# Fitting a minibinder around an esterase's arginine

Take a look at one arginine on a helical face of our target, an SGNH hydrolase-type esterase domain-containing protein from Actinomycetes. Our starting design, a 72-residue helical minibinder, surrounds it with acidic, greasy and even basic side chains.

Here is the target: MSRDLRMCFIGDSFVQGIGDPEHRGWVGRVLQATCGDVTAFNLGIRRNTSEDVLRRCWREVAPRTLPDADNRLVVSFGSNDMVEEEGKVRVAPSRCVGNLTSLLDGCRQRAIGALVVGPPPVVDAGEGHLRRTSQLAEEMAALCRSRHVPFIATTQTLACDPAWTREALAGDGAHPGSAGYHRLTDIVLAGRWHEWTARPGQ

And here is the starting binder: SNAGEQARTLRGFYDRLAAMRGGRKPITRAEDDQFLNDLKEAKQAGLVALEEYIDVLSALNALKNELEALAR

Predicted starting complex, target first:
Amino acid sequence: MSRDLRMCFIGDSFVQGIGDPEHRGWVGRVLQATCGDVTAFNLGIRRNTSEDVLRRCWREVAPRTLPDADNRLVVSFGSNDMVEEEGKVRVAPSRCVGNLTSLLDGCRQRAIGALVVGPPPVVDAGEGHLRRTSQLAEEMAALCRSRHVPFIATTQTLACDPAWTREALAGDGAHPGSAGYHRLTDIVLAGRWHEWTARPGQ
Amino acid sequence: SNAGEQARTLRGFYDRLAAMRGGRKPITRAEDDQFLNDLKEAKQAGLVALEEYIDVLSALNALKNELEALAR
């Protein structure tokens, strides 16, 4: 009997794939490289913080799951949390990690397999944002270890990637194009993605 | 910092959680913010290791959910 693998991808503009002229982002490209049938739902929303994602998560994910399916949730946020408005981050790092904790515990309670993709850097947000986002990613990784959830780090590698940085600067300062999203795709596929998708659910 | 101070600091956070549990009312936004800030400062000062920071944060989140459910 074949496995009914159903995946929701939730997060911000990078999950949405904003900036990609091919309209796939990294989500579409990762799915294209994934063996077998996958029913997938892209739930990325521009500018969303961890608080925004947590607020809507179960309302949006629940209708896209099935009781007898292998239901999965791929989570990526934090870049917007670390943006400063009026001298303060939009969401404090410890609160962002708390929001992720609630989300991962909610996945466990609902028998949904979770994977976390770390926050990408926002190129034009400067070195302070990169430093804060890198520190946040370390805390997210520690949380994911404690919950036995795969975590795929992205922040440092993309900050040094010429395709990511050049395409973002050529565009709106934040979002890459096709090459930058290919690079993020490569990072995800080189992480625990294939191992995680091959593993039976529950 | 020394091992004694680290142990007292960590125990202090769990004592605060126990006190809030005993109050049987939802944690206010101000209490939540103060707790999170104190925990961040303790981590920055080396008084709470990364794994301990995650454990305390997890315990706070669980307590917030418990107290919200009681208030309903």

Nothing here is measured: the structures and binding outcomes are all predictions. A script picks mutations, and we compare each design with the best so far, the parent sequence. Mutated residues always belong to the binder.

Our arginine is the target's Arg95. It forms salt bridges with Asp32 and Asp33 on binder helix 2, while binder helix 3 runs from the target's Val97 across to Glu139 and Arg147.

## The face of helix 3

Leu50Ile+Leu57Phe is predicted to be very harmful. In the parent, Leu50 rests against the target's Glu139 and Ala142, and Leu57 against Ser94 and Val97. The new design finds no reliable pose. Altered branching or a bulky ring may spoil the fit.

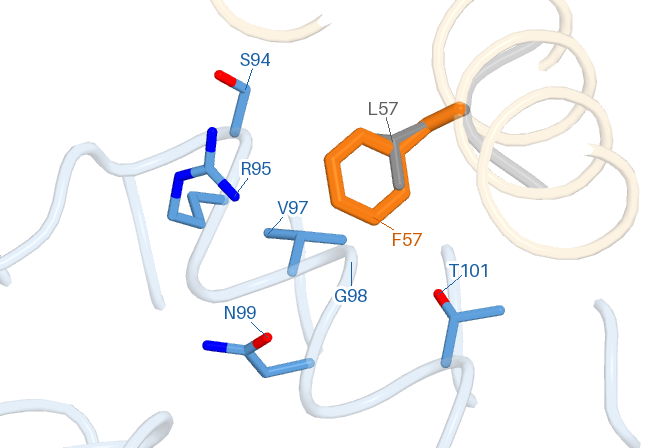
Leu57Phe overlaid near target Ser94 and Val97, with the old side chain gray, the new one orange and target residues blue. Here and below, any dashes link polar atoms that lie close in one sampled model; the text follows the consensus of the predictions, so the two can differ.

Ile54Val+Ser58Asn is inferior by the score. Valine still touches the target's Ala142 and Leu143, and Asn58 keeps serine's hydrogen bond to Arg147 while adding one to Ser146. Binder Asn61 trades its bond to Gly98 for one to Asp105, and further bonds appear. Extra hydrogen bonds, then, need not improve a design.

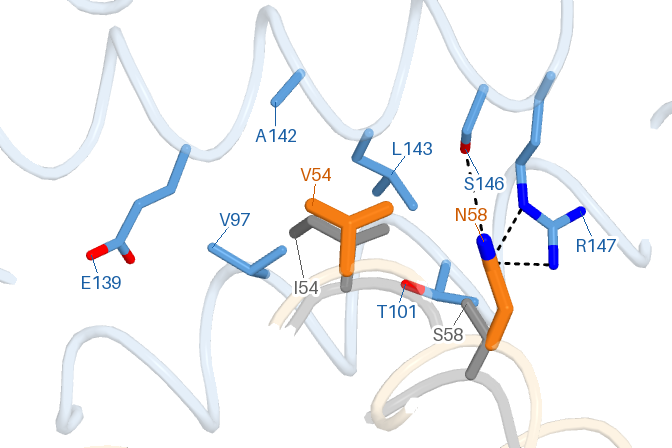
Ile54Val+Ser58Asn beside target Ala142, Leu143, Ser146 and Arg147.

With Leu50Glu+Ser58Asp+Asn61Asp, the predicted harm is large, and no convincing complex emerges. Acids replace a packing leucine and two hydrogen-bonding residues. Glu50 would face the target's Glu139, so repulsion is one possibility.

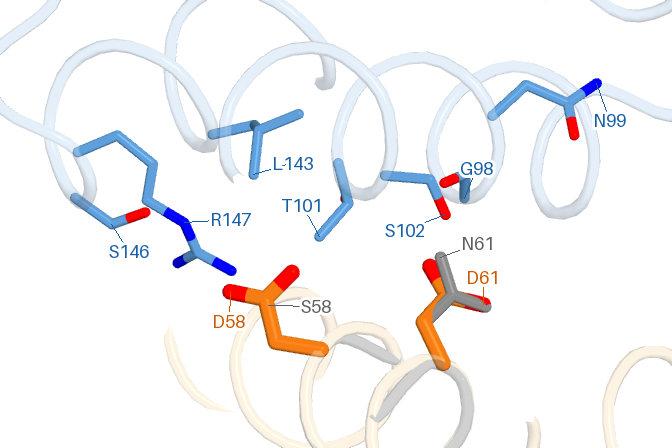
Ser58Asp+Asn61Asp overlaid near target Gly98 and Arg147.

## Around Arg95 and along helix 3

Arg29Leu+Ser58Ala+Lys64Arg is far inferior by the score. Binder Arg29 leans on the target's Arg95 despite their shared charge, Lys64 sits nearby, and Ser58 bonds to Arg147. With all three changed, the placement becomes uncertain, and we cannot single out a cause.

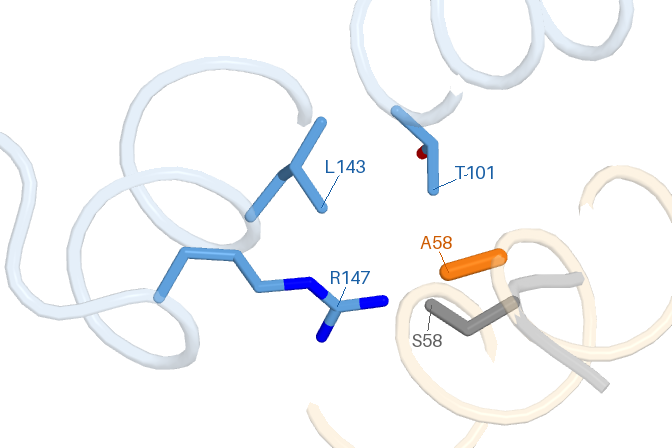
Ser58Ala near target Thr101, Leu143 and Arg147.

Tyr53Trp+Leu57Val+Lys64Glu is predicted to do severe harm. Glu64 might suit the target's Arg95, yet no dependable pose results. Perhaps that reflects losing Tyr53's hydrogen bond to the target's Glu139, or shortening the leucine against Val97.

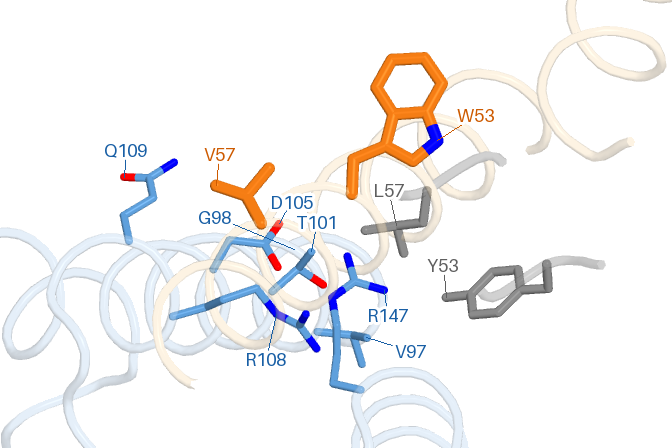
Tyr53Trp+Leu57Val overlaid near target Val97, Gly98 and Thr101.

Now a single mutation, Leu36Glu, which is predicted to be very harmful. Leucine lies against the target's Ser94 and Arg95; with glutamate, the binder has no settled position. Apparently this spot needs nonpolar packing more than another acid.

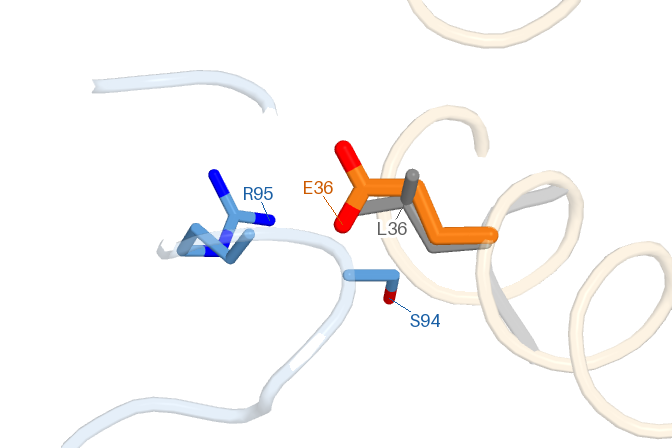
Leu36Glu overlaid beside target Ser94 and Arg95.

Leu50Tyr+Tyr53Leu is predicted to be harmless, about level with the parent, which we keep. Both old side chains touch the target's Glu139, but now the binder docks differently. Tyr50 meets Gly126, Glu127, Leu130 and Ala159, while Leu53 grazes Ala159 and Thr165. The tie therefore says little about the original site.

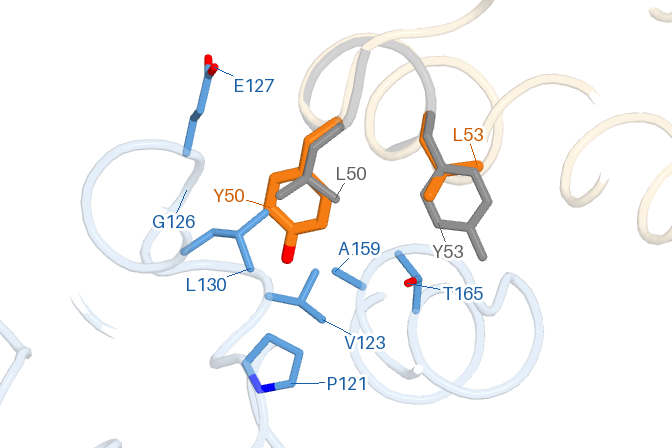
Leu50Tyr+Tyr53Leu near target Glu127, Leu130 and Ala159, with the old binder laid onto the new pose.

Ser58Gly+Asn61Thr is superior by the score and becomes the parent sequence. Gly58 gives up the hydrogen bond to the target's Arg147 and only brushes that residue and Thr101. Thr61 replaces a bond to the Gly98 backbone with packing against Thr101 and Ser102. Binder Leu36 also gains a backbone hydrogen bond to Ser94. Compact side chains may let the helices settle together more comfortably.

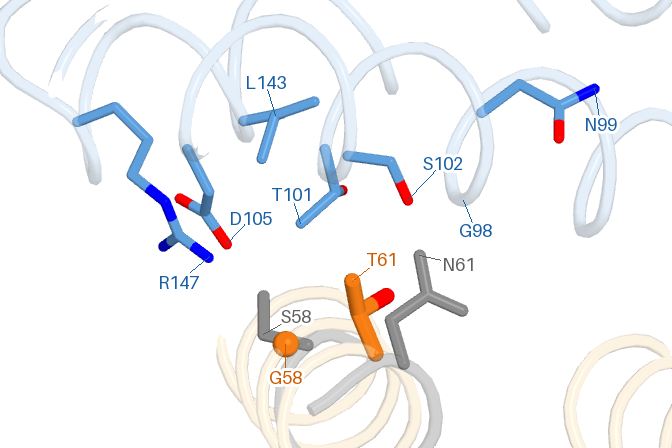
Ser58Gly+Asn61Thr beside target Thr101, Ser102 and Arg147.

## The charges on helix 2

Asp33Ser+Lys43Glu is predicted to be strongly harmful. It removes salt bridges to the target's Arg95 and Glu139, and would set acid against acid at the latter. No credible pose remains.

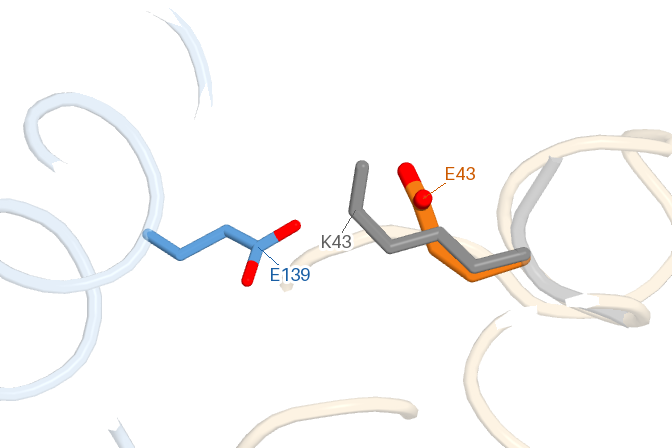
Lys43Glu overlaid beside target Glu139.

By the score, Gly4Ser+Glu5Arg+Asp32Glu is superior, so it is our new parent sequence. Positions 4 and 5, on helix 1, have no lasting target contact before or after. Glu32 keeps the salt bridge to the target's Arg95 and now packs against it too, although Leu36's backbone bond disappears. The longer acid is a plausible explanation, but helix 1 could contribute.

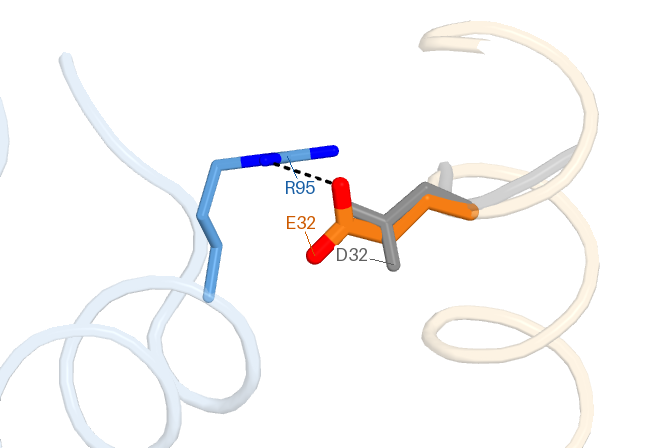
Asp32Glu beside target Arg95.

Glu32Asp+Glu51Trp comes out far inferior by the score. The parent's acids pair with the target's Arg95 and Arg145. Here the binder relocates, with Asp32 bridging to Arg166 and Trp51 lying against Gly126 and Glu127, hydrogen bonding to the latter. This does not isolate the effect of shortening Glu32.

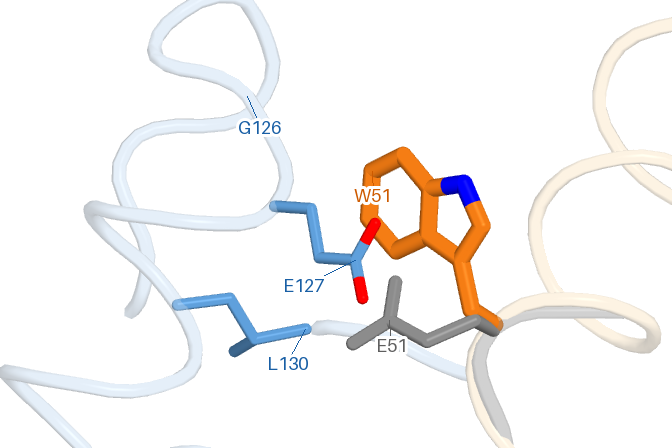
Glu51Trp near target Gly126 and Glu127, with the old binder laid onto the new pose.

For Glu32Asn+Lys43Trp+Leu57Lys, we predict heavy harm. The charges facing the target's Arg95 and Glu139 vanish, and a new charge lands by the nonpolar Val97. Any of these could explain the lack of a clear pose.

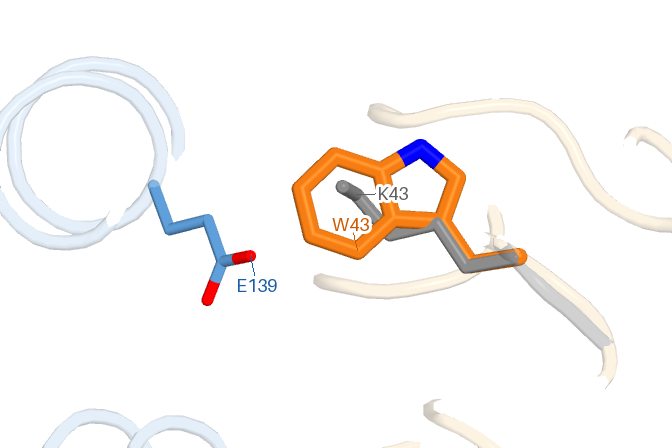
Lys43Trp overlaid beside target Glu139.

## The stretch facing Thr101

Gln6Ala+Thr61Asp is predicted to be very harmful, leaving no trustworthy complex. Gln6 has no regular target contact, so suspicion falls on replacing the threonine against the target's Thr101 and Ser102. Both designs carrying Asp61 fare badly, perhaps because the target's Asp105 is close, though neither tests it alone.

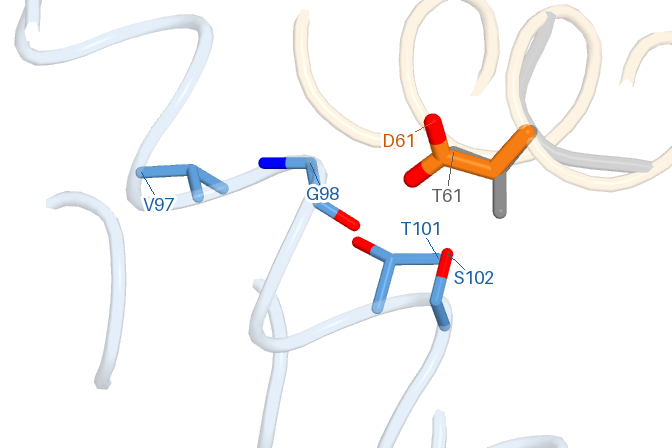
Thr61Asp overlaid near target Thr101 and Ser102.

The reversion Gly58Ser is inferior by the score. Serine restores the hydrogen bond to the target's Arg147, where glycine makes only glancing contact. So glycine itself earns credit in this parent, possibly because the room it leaves outweighs that bond.

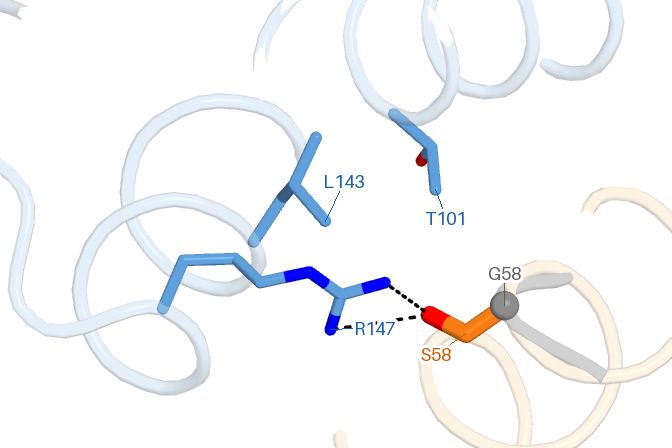
Gly58Ser near target Thr101, Leu143 and Arg147.

## Around Pro93, Ser94 and Arg95

Lys40Tyr is predicted to be very helpful, and we carry it forward. The lysine, on helix 2, has no consistent partner, whereas tyrosine packs against the target's Pro93 and Ser94. Leu36's backbone bond to Ser94 returns, while Tyr53 loses its bond to Glu139. Aromatic rings often sit well against proline, and this one probably covers unused surface.

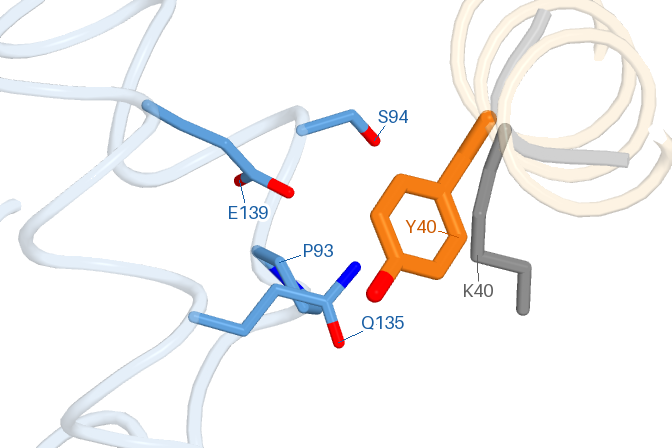
Lys40Tyr beside target Pro93 and Ser94.

Leu36His+Leu50Thr+Ile54Trp is far inferior by the score. Two leucines, against the target's Ser94 and Ala142 respectively, turn polar, and a large ring replaces the isoleucine against Leu143. The binder no longer docks convincingly, perhaps because its nonpolar fit is disrupted.

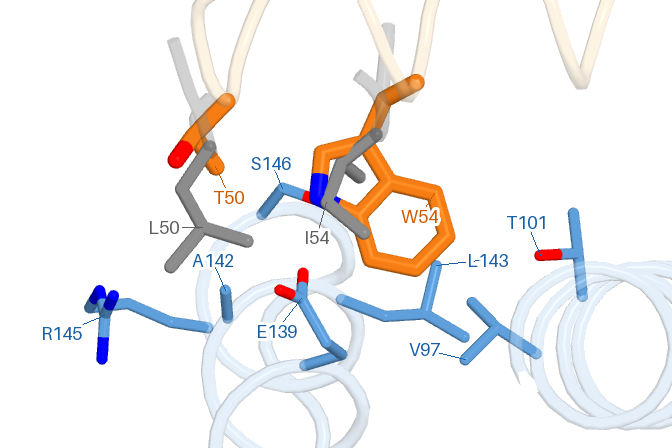
Leu50Thr+Ile54Trp near target Glu139, Ala142 and Leu143.

Glu32Phe+Leu36Phe is predicted to be highly harmful. Both parent residues touch the target's Arg95, and with rings in their place the pose is unresolved. Losing the salt bridge, crowding the arginine, or both could be responsible.

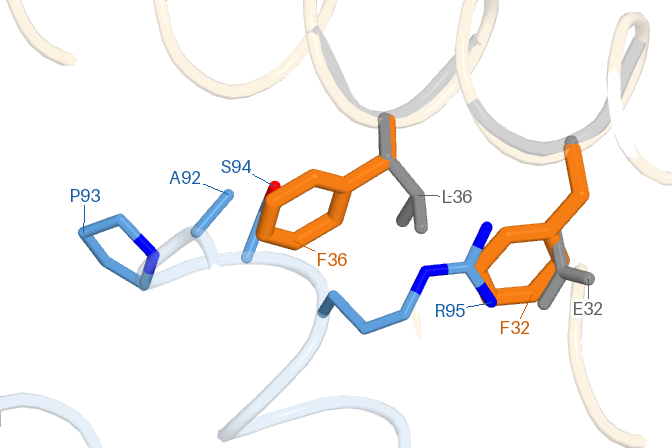
Glu32Phe+Leu36Phe overlaid near target Ser94 and Arg95.

Glu32Arg alone is much inferior by the score. A salt bridge to the target's Arg95 becomes a meeting of positive charges. Binder Arg29 loses its packing on Arg95 and its salt bridge to the target's Glu51, and Leu36 loses its backbone bond. Leu57 picks up Gly98, but repulsion seems to dominate.

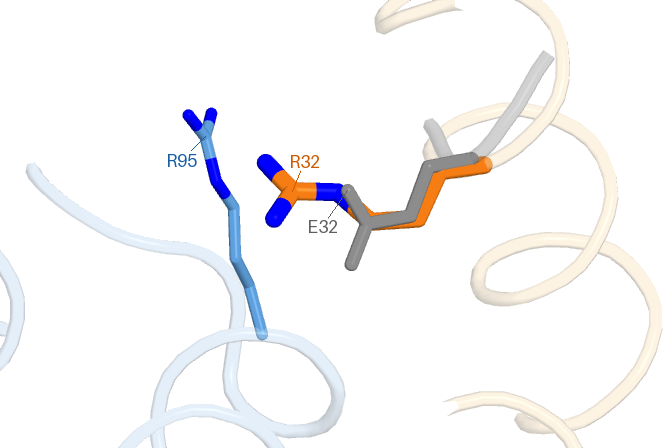
Glu32Arg beside target Arg95.

## The whole interface

Our best design carries Gly4Ser+Glu5Arg+Asp32Glu+Lys40Tyr+Ser58Gly+Asn61Thr. It is far superior to the start by the score, with a confidently predicted interface.

Its sequence is: SNASRQARTLRGFYDRLAAMRGGRKPITRAEEDQFLNDLYEAKQAGLVALEEYIDVLGALTALKNELEALAR

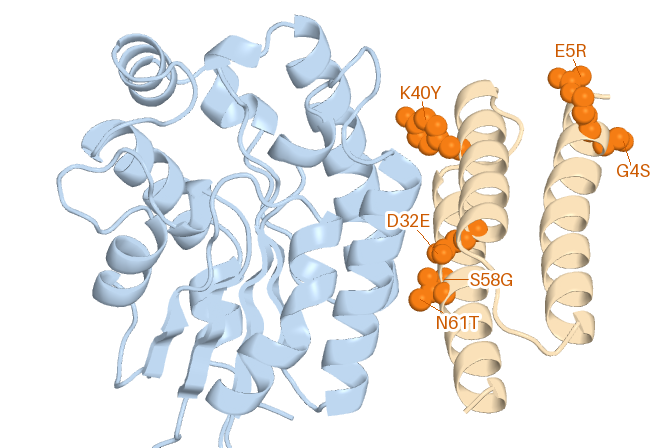
The final complex, with the target pale blue, the binder pale orange and side chains that differ from the start as orange spheres.

So what does this target want? The predictions favor acids at binder positions 32 and 33 for the target's Arg95, leucine at 36 beside them, and tyrosine at 40 over Pro93 and Ser94. On helix 3, they favor glycine at 58, accompanied by threonine at 61, facing Thr101.

They also support keeping Lys43 opposite the target's Glu139, and binder Leu50, Tyr53, Ile54 and Leu57 for packing, although these are only ever changed in combinations. Avoid a positive charge at 32 or an acid at 36, be wary of aspartate at 61, and do not assume that an added hydrogen bond improves predicted binding.